The starting design is a 93-residue minibinder that rests its second and third helices and its C-terminal tail against the endoribonuclease YbeY from Wohlfahrtiimonas.

Target: MSDLVLDVQNASTHPSIPTDDQLAIWVNNALSFIAIDEPTVELTIRFADDEEIQALNHTYRAKDKPTNVLSFPSTCNLPESDVYFLGDLIICLSVVEAEAIEQEKTFDHHLAHMVTHGVLHLLGYDHIIDEEAEEMESLEIEILEALSIKNPYEI

Starting design: SPDMEKVEELFEELEEAESEEEREEIVYKLGRYVMKFKRMSVKVRRELKHGKVSDEERKELKKRLIELMYMQNYISLELRYRFGIELPIALNR

Computed backbone of the complex, before any changes:
């Protein structure tokens, strides 16, 4: 299992920033489902308020509104490198909290899902077509079950 | 490969693009190829982890993984050094 180098940047005023140890547990759990041969995996997680993530969403996705998570995959990894670069996650905790309330989930469980979802995006999963969506969702269910978090896609 | 033939066609189109909107559309399509190759790489990595593969099959999967990484790198490096473009991929839920 690769060593995780997690760079956590807190640019949020939200009172409930998860600890680096908690984030590492969620990220390492997701990565355990993938064969990564590189000795080190690097990931940046930035927590931002609505304004920052809205500006990024507008700039990079042409949507001028806040969102829960943005994933910026690394686009250059070399064979035989000691480091596998995942990329960056930007997370807006106020949006995650509002969604958790609306969906009747705990904040921690919904946040764990968003971190997992973001990591899968960094690995190349997407929801563009139904087959890819089903594959990504099935893997998310497996990963979250290992954390004792129930299937987030059950009604 | 058919995917790399399409990638080369996109770079030829980018070389000849005349408007900023046209360039942005081509760069978006190149980004989609990078993400396709990343997805394919993850499938290979999962097969290496969970598959019951022979030593020969394992060698072929590792060779395929390296090829997919070079394809991703090719797109990113061509955009950066030939066109001065950092590839702007962002995904959300």
């Amino acid at each position: 299992m690769s060593d995780l180098v997690l760079d956590v940047q807190n640019a949020s005023t939200h009172p409930s920033i998860p600890t680096d140890d908690q984030l590492a547990i969620w990220v390492n759990n997701a990565l355990s489902f993938i064969a990564i041969d590189e000795p080190t995996v690097e990931l940046t997680i930035r927590f931002a308020d609505d304004e920052e993530i809205q500006a990024l969403n507008h700039t990079y996705r042409a949507k001028d509104k806040p969102t829960n998570v943005l994933s910026f995959p690394s686009t250059c990894n070399l064979p035989e490198s000691d480091v596998y670069f995942l990329g960056d996650l930007i997370i807006c905790l106020s949006v995650v909290e509002a969604e958790a309330i609306e969906q009747e989930k705990t904040f921690d469980h919904h946040l764990a899902h968003m971190v997992t979802h973001g990591v899968l995006h960094l690995l190349g999963y997407d929801h563009i077509i139904d087959e890819e969506a089903e594959e990504m969702e099935s893997l998310e269910i497996e990963i979250l079950e290992a954390l004792s978090i129930k299937n987030p896609y059950e009604i | 490969s058919p995917d790399m033939e399409k990638v080369e066609e996109l770079f030829e189109e980018l070389e000849e693009a005349e408007s900023e909107e046209e360039r942005e559309e081509i760069v978006y399509k190149l980004g989609r190829y990078v993400m396709k190759f990343k997805r394919m790489s993850v499938k290979v990595r999962r097969e290496l982890k969970h598959g019951k593969v022979s030593d020969e099959e394992r060698k072929e999967l590792k060779k395929r993984l390296i090829e997919l990484m070079y394809m991703q790198n090719y797109i990113s490096l061509e955009l950066r050094y030939r066109f001065g473009i950092e590839l702007p991929i962002a995904l959300n839920r």

Binder helix 2 lies along target I34, A35 and L123 to Y125, pairing basic side chains with nearby glutamates. Helix 3 meets the target loop from T75 to P79, and the tail runs beside target S71 toward H117 and H121. Every structure and binding effect here is a computed prediction, not a measurement.

## Step 1

Does L77R+I89F affect how the binder binds?

Result: It seems to: predicted binding weakens greatly. Binder L77 grazes target C76 and I89 rests on target P73, but the mutant cannot be placed reliably. Either the new charge or the larger ring could be responsible. The starting design remains the running best.

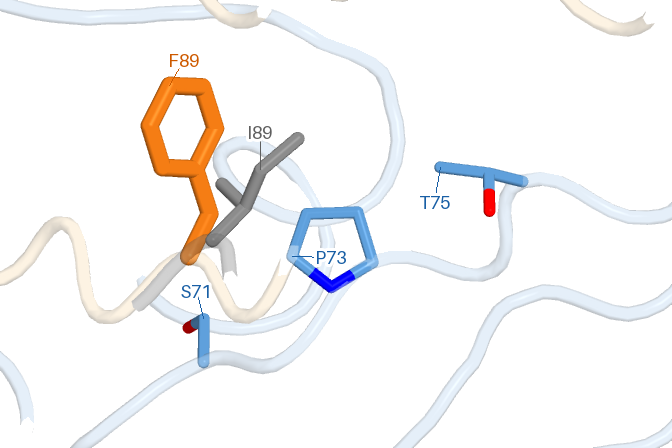
I89F near target S71, P73 and T75, with the old side chain gray, the new one orange and target residues blue. In every panel, a dashed line is a polar contact in that particular model; the text follows the consensus of the predictions, so the two can differ.

## Step 2

Assume R45K+M69Y+N73L+N92H is introduced. Is binding predicted to drop?

Result: Yes, sharply, and the mutations are discarded. Originally, binder R45 pairs with target E38, M69 and N73 contact the target loop around N77, and N92 hydrogen-bonds to target R61 and T67. The mutant has no dependable modelled position, so the cause stays unclear.

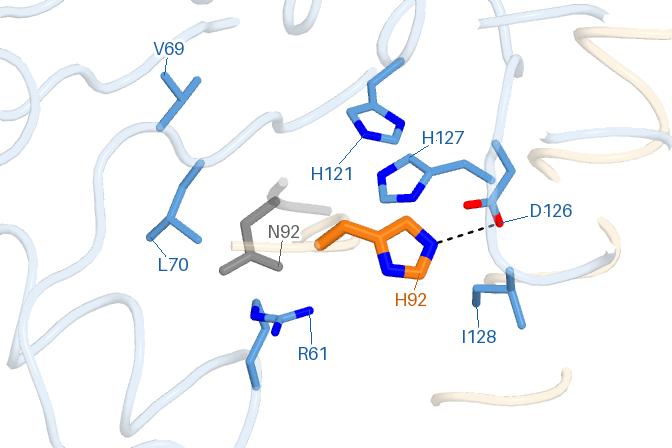
N92H among target R61, H121 and H127.

## Step 3

Could you say whether V42S is favourable for binding?

Result: Yes, it is predicted to be highly favourable. The binder's valine touches target I34, L123 and Y125. Serine gives up I34 but hydrogen-bonds to the L123 backbone, suggesting that a small polar group suits this spot. Nearby, binder R46 gains a salt bridge to target E142. V42S joins the running best.

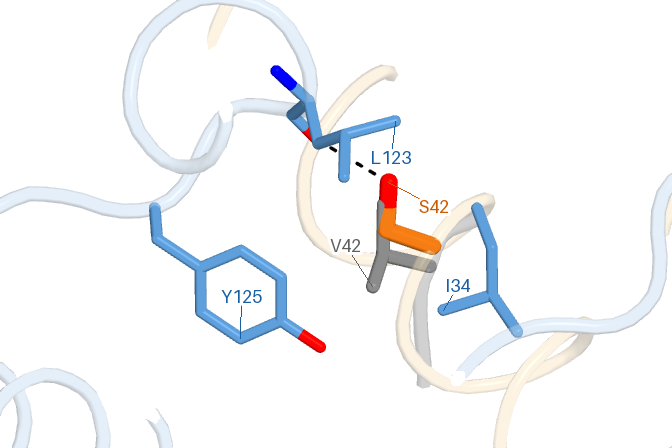
V42S beside target I34, L123 and Y125.

## Step 4

Does N73P+L91N make a difference to binding?

Result: It doesn't appear to: predicted binding is about the same, and the running best stands. Binder P73 loses the asparagine's hydrogen bond to target N77 and leans on target L78. Binder N91 still touches target H121 and keeps the backbone hydrogen bond with target S71, which needs no particular side chain.

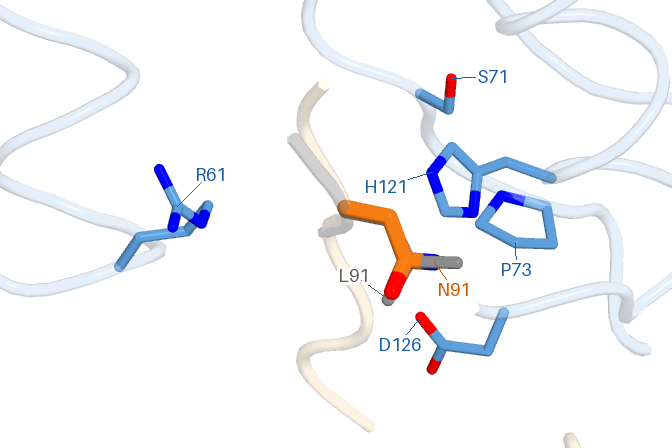
L91N near target S71, P73 and H121.

## Step 5

Suppose M35Q+R45P+K49E+M69E is introduced. Is binding expected to fall?

Result: Yes, steeply, so the set is dropped. Binder M35 and M69 cover target P73 and P79 respectively, while R45 and K49 lie over target I34 and A35. No trustworthy arrangement emerges afterward. Proline may distort helix 2, and added negative charge may repel this acidic surface.

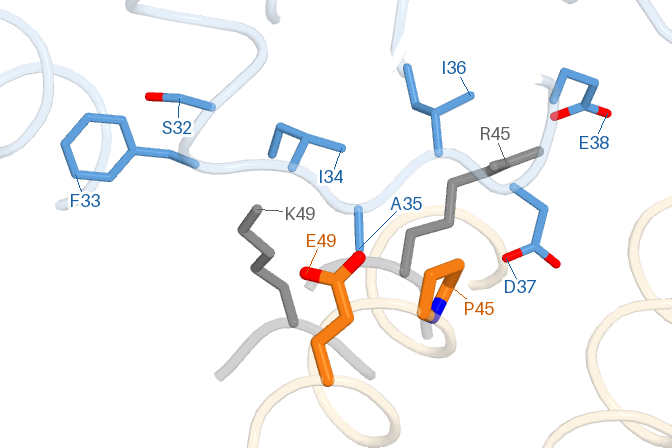
R45P+K49E along target S32 to E38.

## Step 6

Is R93I a favourable change?

Result: No, it is predicted to be unfavourable and is not kept. The binder's terminal arginine reaches target N68, M114 and H117, whereas isoleucine only skims target H121. The shorter, branched side chain seems unable to fill the same site.

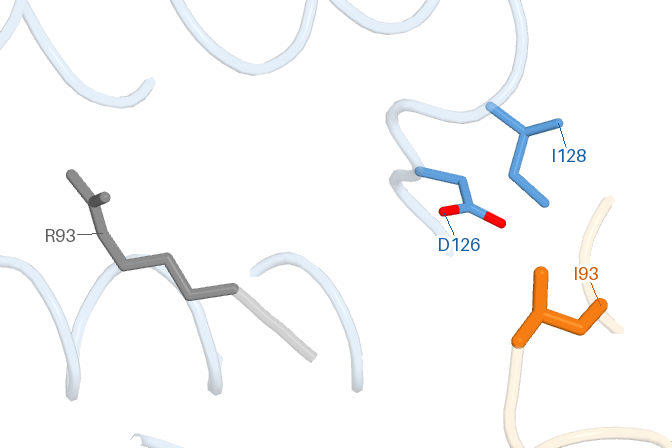
R93I near target D126 and I128, with the old binder laid onto the new pose.

## Step 7

Does R39A+L48P+I89M+A90Q affect binding?

Result: It seems to: modelled binding is far weaker, and the running best stays. Binder A39 loses the salt bridge to target E132, and P48 loses a faint touch on target A35. In the tail, M89 shifts from target P73 to F72, and Q90 adds a hydrogen bond to the target S71 backbone. The lost charge pair or a proline within helix 2 may outweigh that gain.

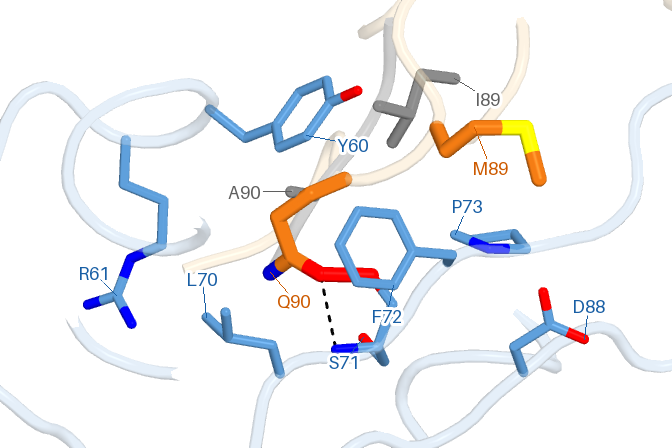
A90Q+I89M beside target Y60, R61, S71 and F72.

## Step 8

Assume Y70L+N92G is introduced. Is binding predicted to drop?

Result: No, it is predicted to rise, and both mutations carry forward. Binder L70 sits against target P79 just as tyrosine does. Binder G92 gives up contacts with target R61 and T67, but its backbone hydrogen-bonds to target H127 as well as H121. Glycine's flexibility may help the tail settle, although neither mutation is tested alone.

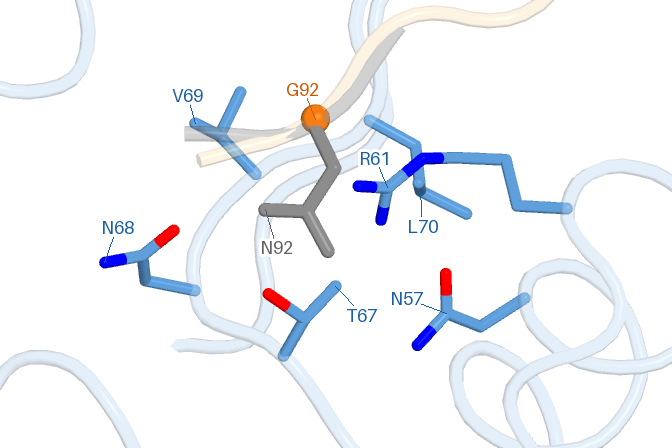
N92G near target R61, T67 and N68.

## Step 9

Would M69L+N73T+S76L+L91T be favourable for binding?

Result: No, the prediction is unfavourable, and the running best is unchanged. Binder L69 adds contact with target L78, but T73 and L76 lose hydrogen bonds to target N77 and T75. Binder T91 gains a hydrogen bond to target H121 while leaving target P73 and D126. A looser fit along helix 3 or the tail could explain the decline.

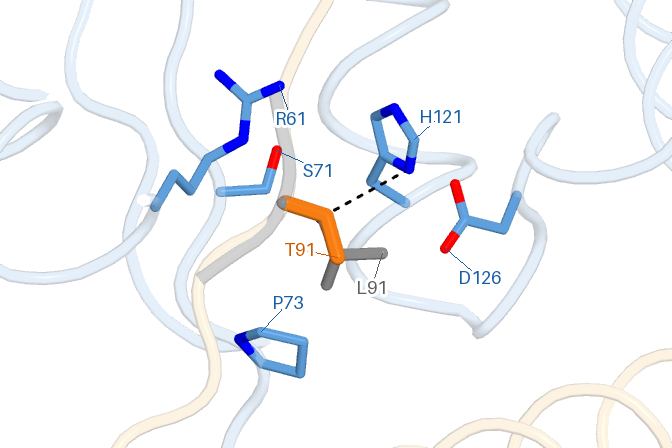
L91T among target S71, P73, H121 and D126.

## Step 10

Does K38M+H50V+L87Q+L91Y alter binding?

Result: Apparently so: predicted binding weakens, and the mutations are set aside. Binder M38 and V50 lose hydrogen bonds to the target backbone at S74 and F33, which their nonpolar side chains cannot make. Binder Q87 leaves target T75. Since binder Y91 keeps leucine's contacts, the other losses look the likelier cause.

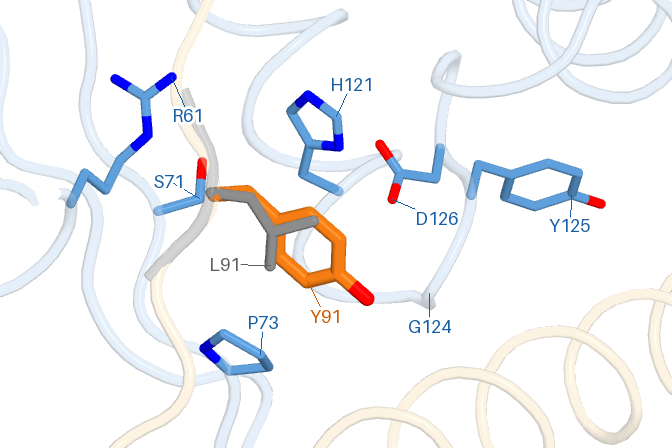
L91Y beside target S71, P73, H121 and D126.

## Step 11

With K43R+I66K+N73P+S76A introduced, is binding expected to drop?

Result: No, it is expected to rise, and this becomes the running best. Binder R43 preserves the salt bridge to target E135, while K66 keeps contact with target P79 and pairs with E80. Binder P73 and A76 lose hydrogen bonds to target N77 and T75 and now only brush that loop. The new charge pair may compensate, but its contribution is not isolated.

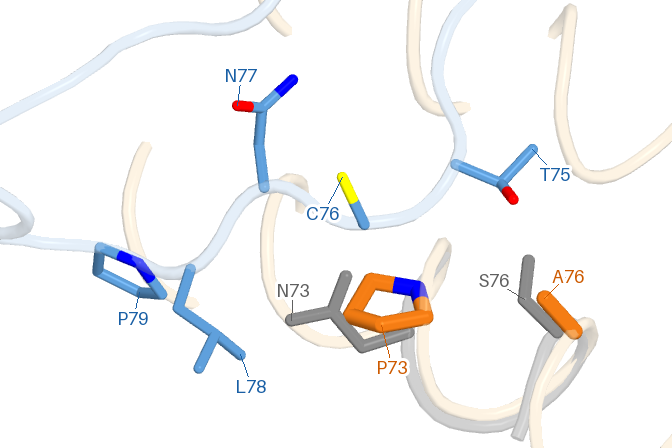
N73P+S76A along target T75 to P79.

## Step 12

Could you say whether R46A+L70V is favourable?

Result: It is predicted to be neutral and is not adopted. Binder A46 touches target F33 in place of I34, L139 and the E142 salt bridge, while V70 stays on target P79. Binder K49 gains a hydrogen bond to the target S32 backbone, perhaps offsetting the loss.

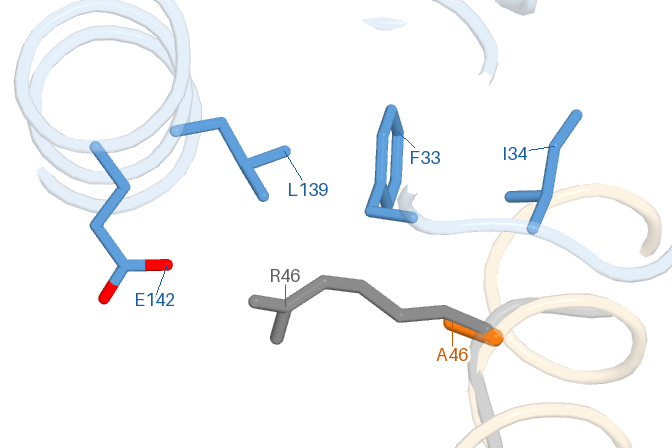
R46A near target F33, I34, L139 and E142.

## Step 13

Does R39V+R93K affect binding?

Result: It doesn't appear to: computed binding stays level, so the running best holds. Binder V39 remains against target G124 and Y125 without the arginine's hydrogen bond or its salt bridge to target E132. Binder K93 retains target N68 but leaves M114 and H117. Lysine's length and charge may make it an adequate substitute.

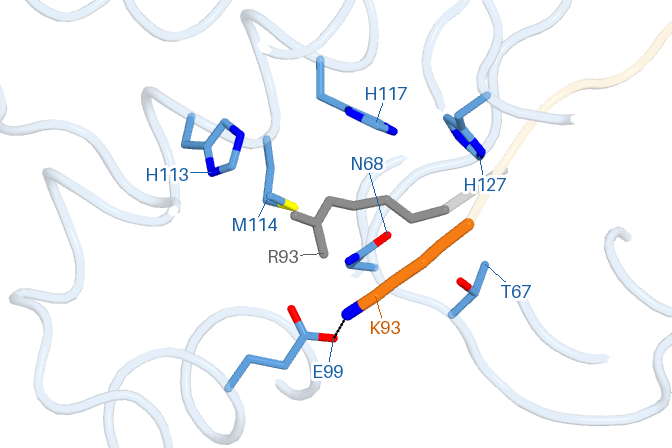
R93K near target N68, M114 and H117.

## Step 14

Suppose Y28R+R43Y+R46S+K62A is introduced. Is binding predicted to fall?

Result: Yes, it is, and the set is discarded. Binder positions 43, 46 and 62 lose salt bridges to target E135, E142 and D37, although Y43 still hydrogen-bonds to E135. Binder R28 loses a light touch on target I128. Shedding these charge pairs together probably costs more than losing one.

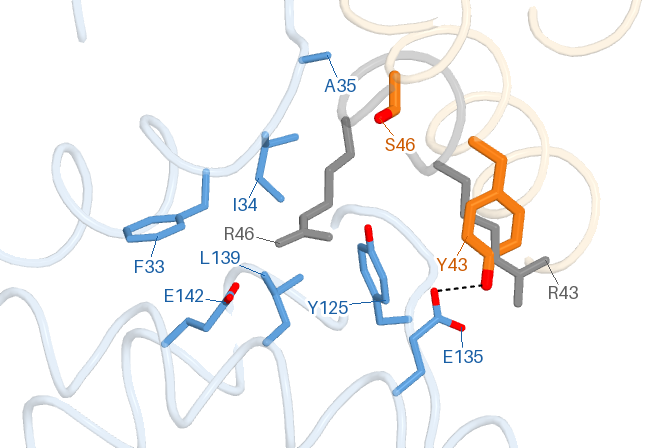
R46S+R43Y beside target I34, E135 and E142.

## Step 15

Is R32D favourable for binding?

Result: It is predicted to be neither favourable nor harmful, and is not kept. Binder R32 pairs with target D126 and touches I128, whereas aspartate makes no lasting contact. The contacts do not explain why this charge reversal is tolerated.

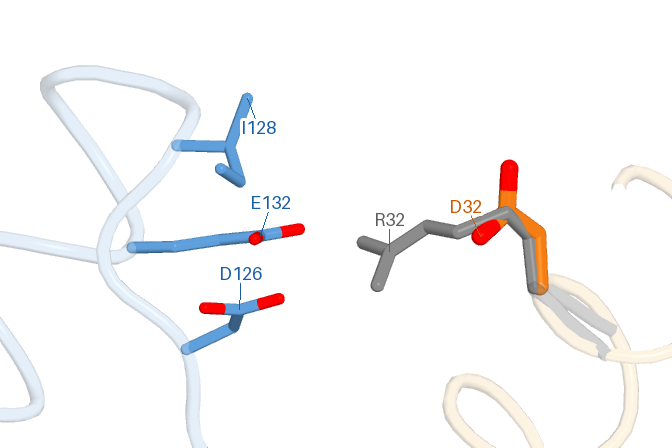
R32D near target D126, I128 and E132.

## What does this target want from a binder?

The overall best comes from step 11. It carries V42S+K43R+I66K+Y70L+N73P+S76A+N92G and is predicted to bind far better than the start, with a confidently modelled interface.

Final design: SPDMEKVEELFEELEEAESEEEREEIVYKLGRYVMKFKRMSSRVRRELKHGKVSDEERKELKKRLKELMLMQPYIALELRYRFGIELPIALGR

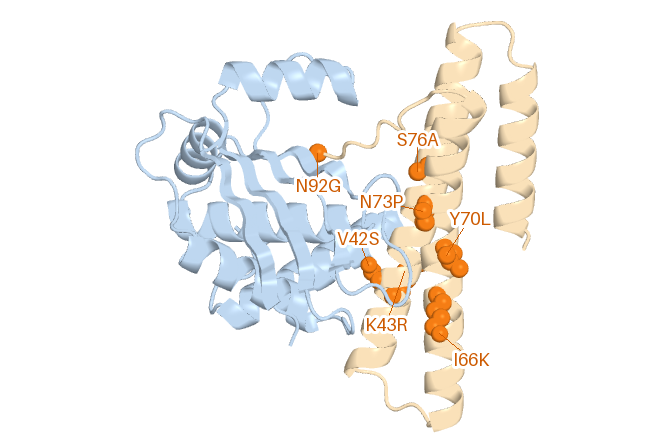
The final complex, with the target pale blue, the binder pale orange and side chains that differ from the start as orange spheres.

On binder helix 2, the predictions favor a small hydrogen-bond donor at position 42, the only gain traced to a single mutation. Around it, they favor M35 against target P73, K38 reaching the target backbone, and basic residues at 43 and 45 facing glutamates. The arginines at 32, 39 and 46 each appear replaceable.

On helix 3, they favor a modest hydrophobic residue at 70 against target P79 and, on evidence from a combined change, lysine at 66 near target E80. In the tail, they favor I89 against target P73, backbone pairing between position 91 and target S71, probably glycine at 92, and a long basic side chain at 93.

The predictions argue against isoleucine at 93 and against removing several salt bridges at once. Both sets that put proline in helix 2 fare far worse, though other mutations accompany it, while proline at binder position 73 is tolerated.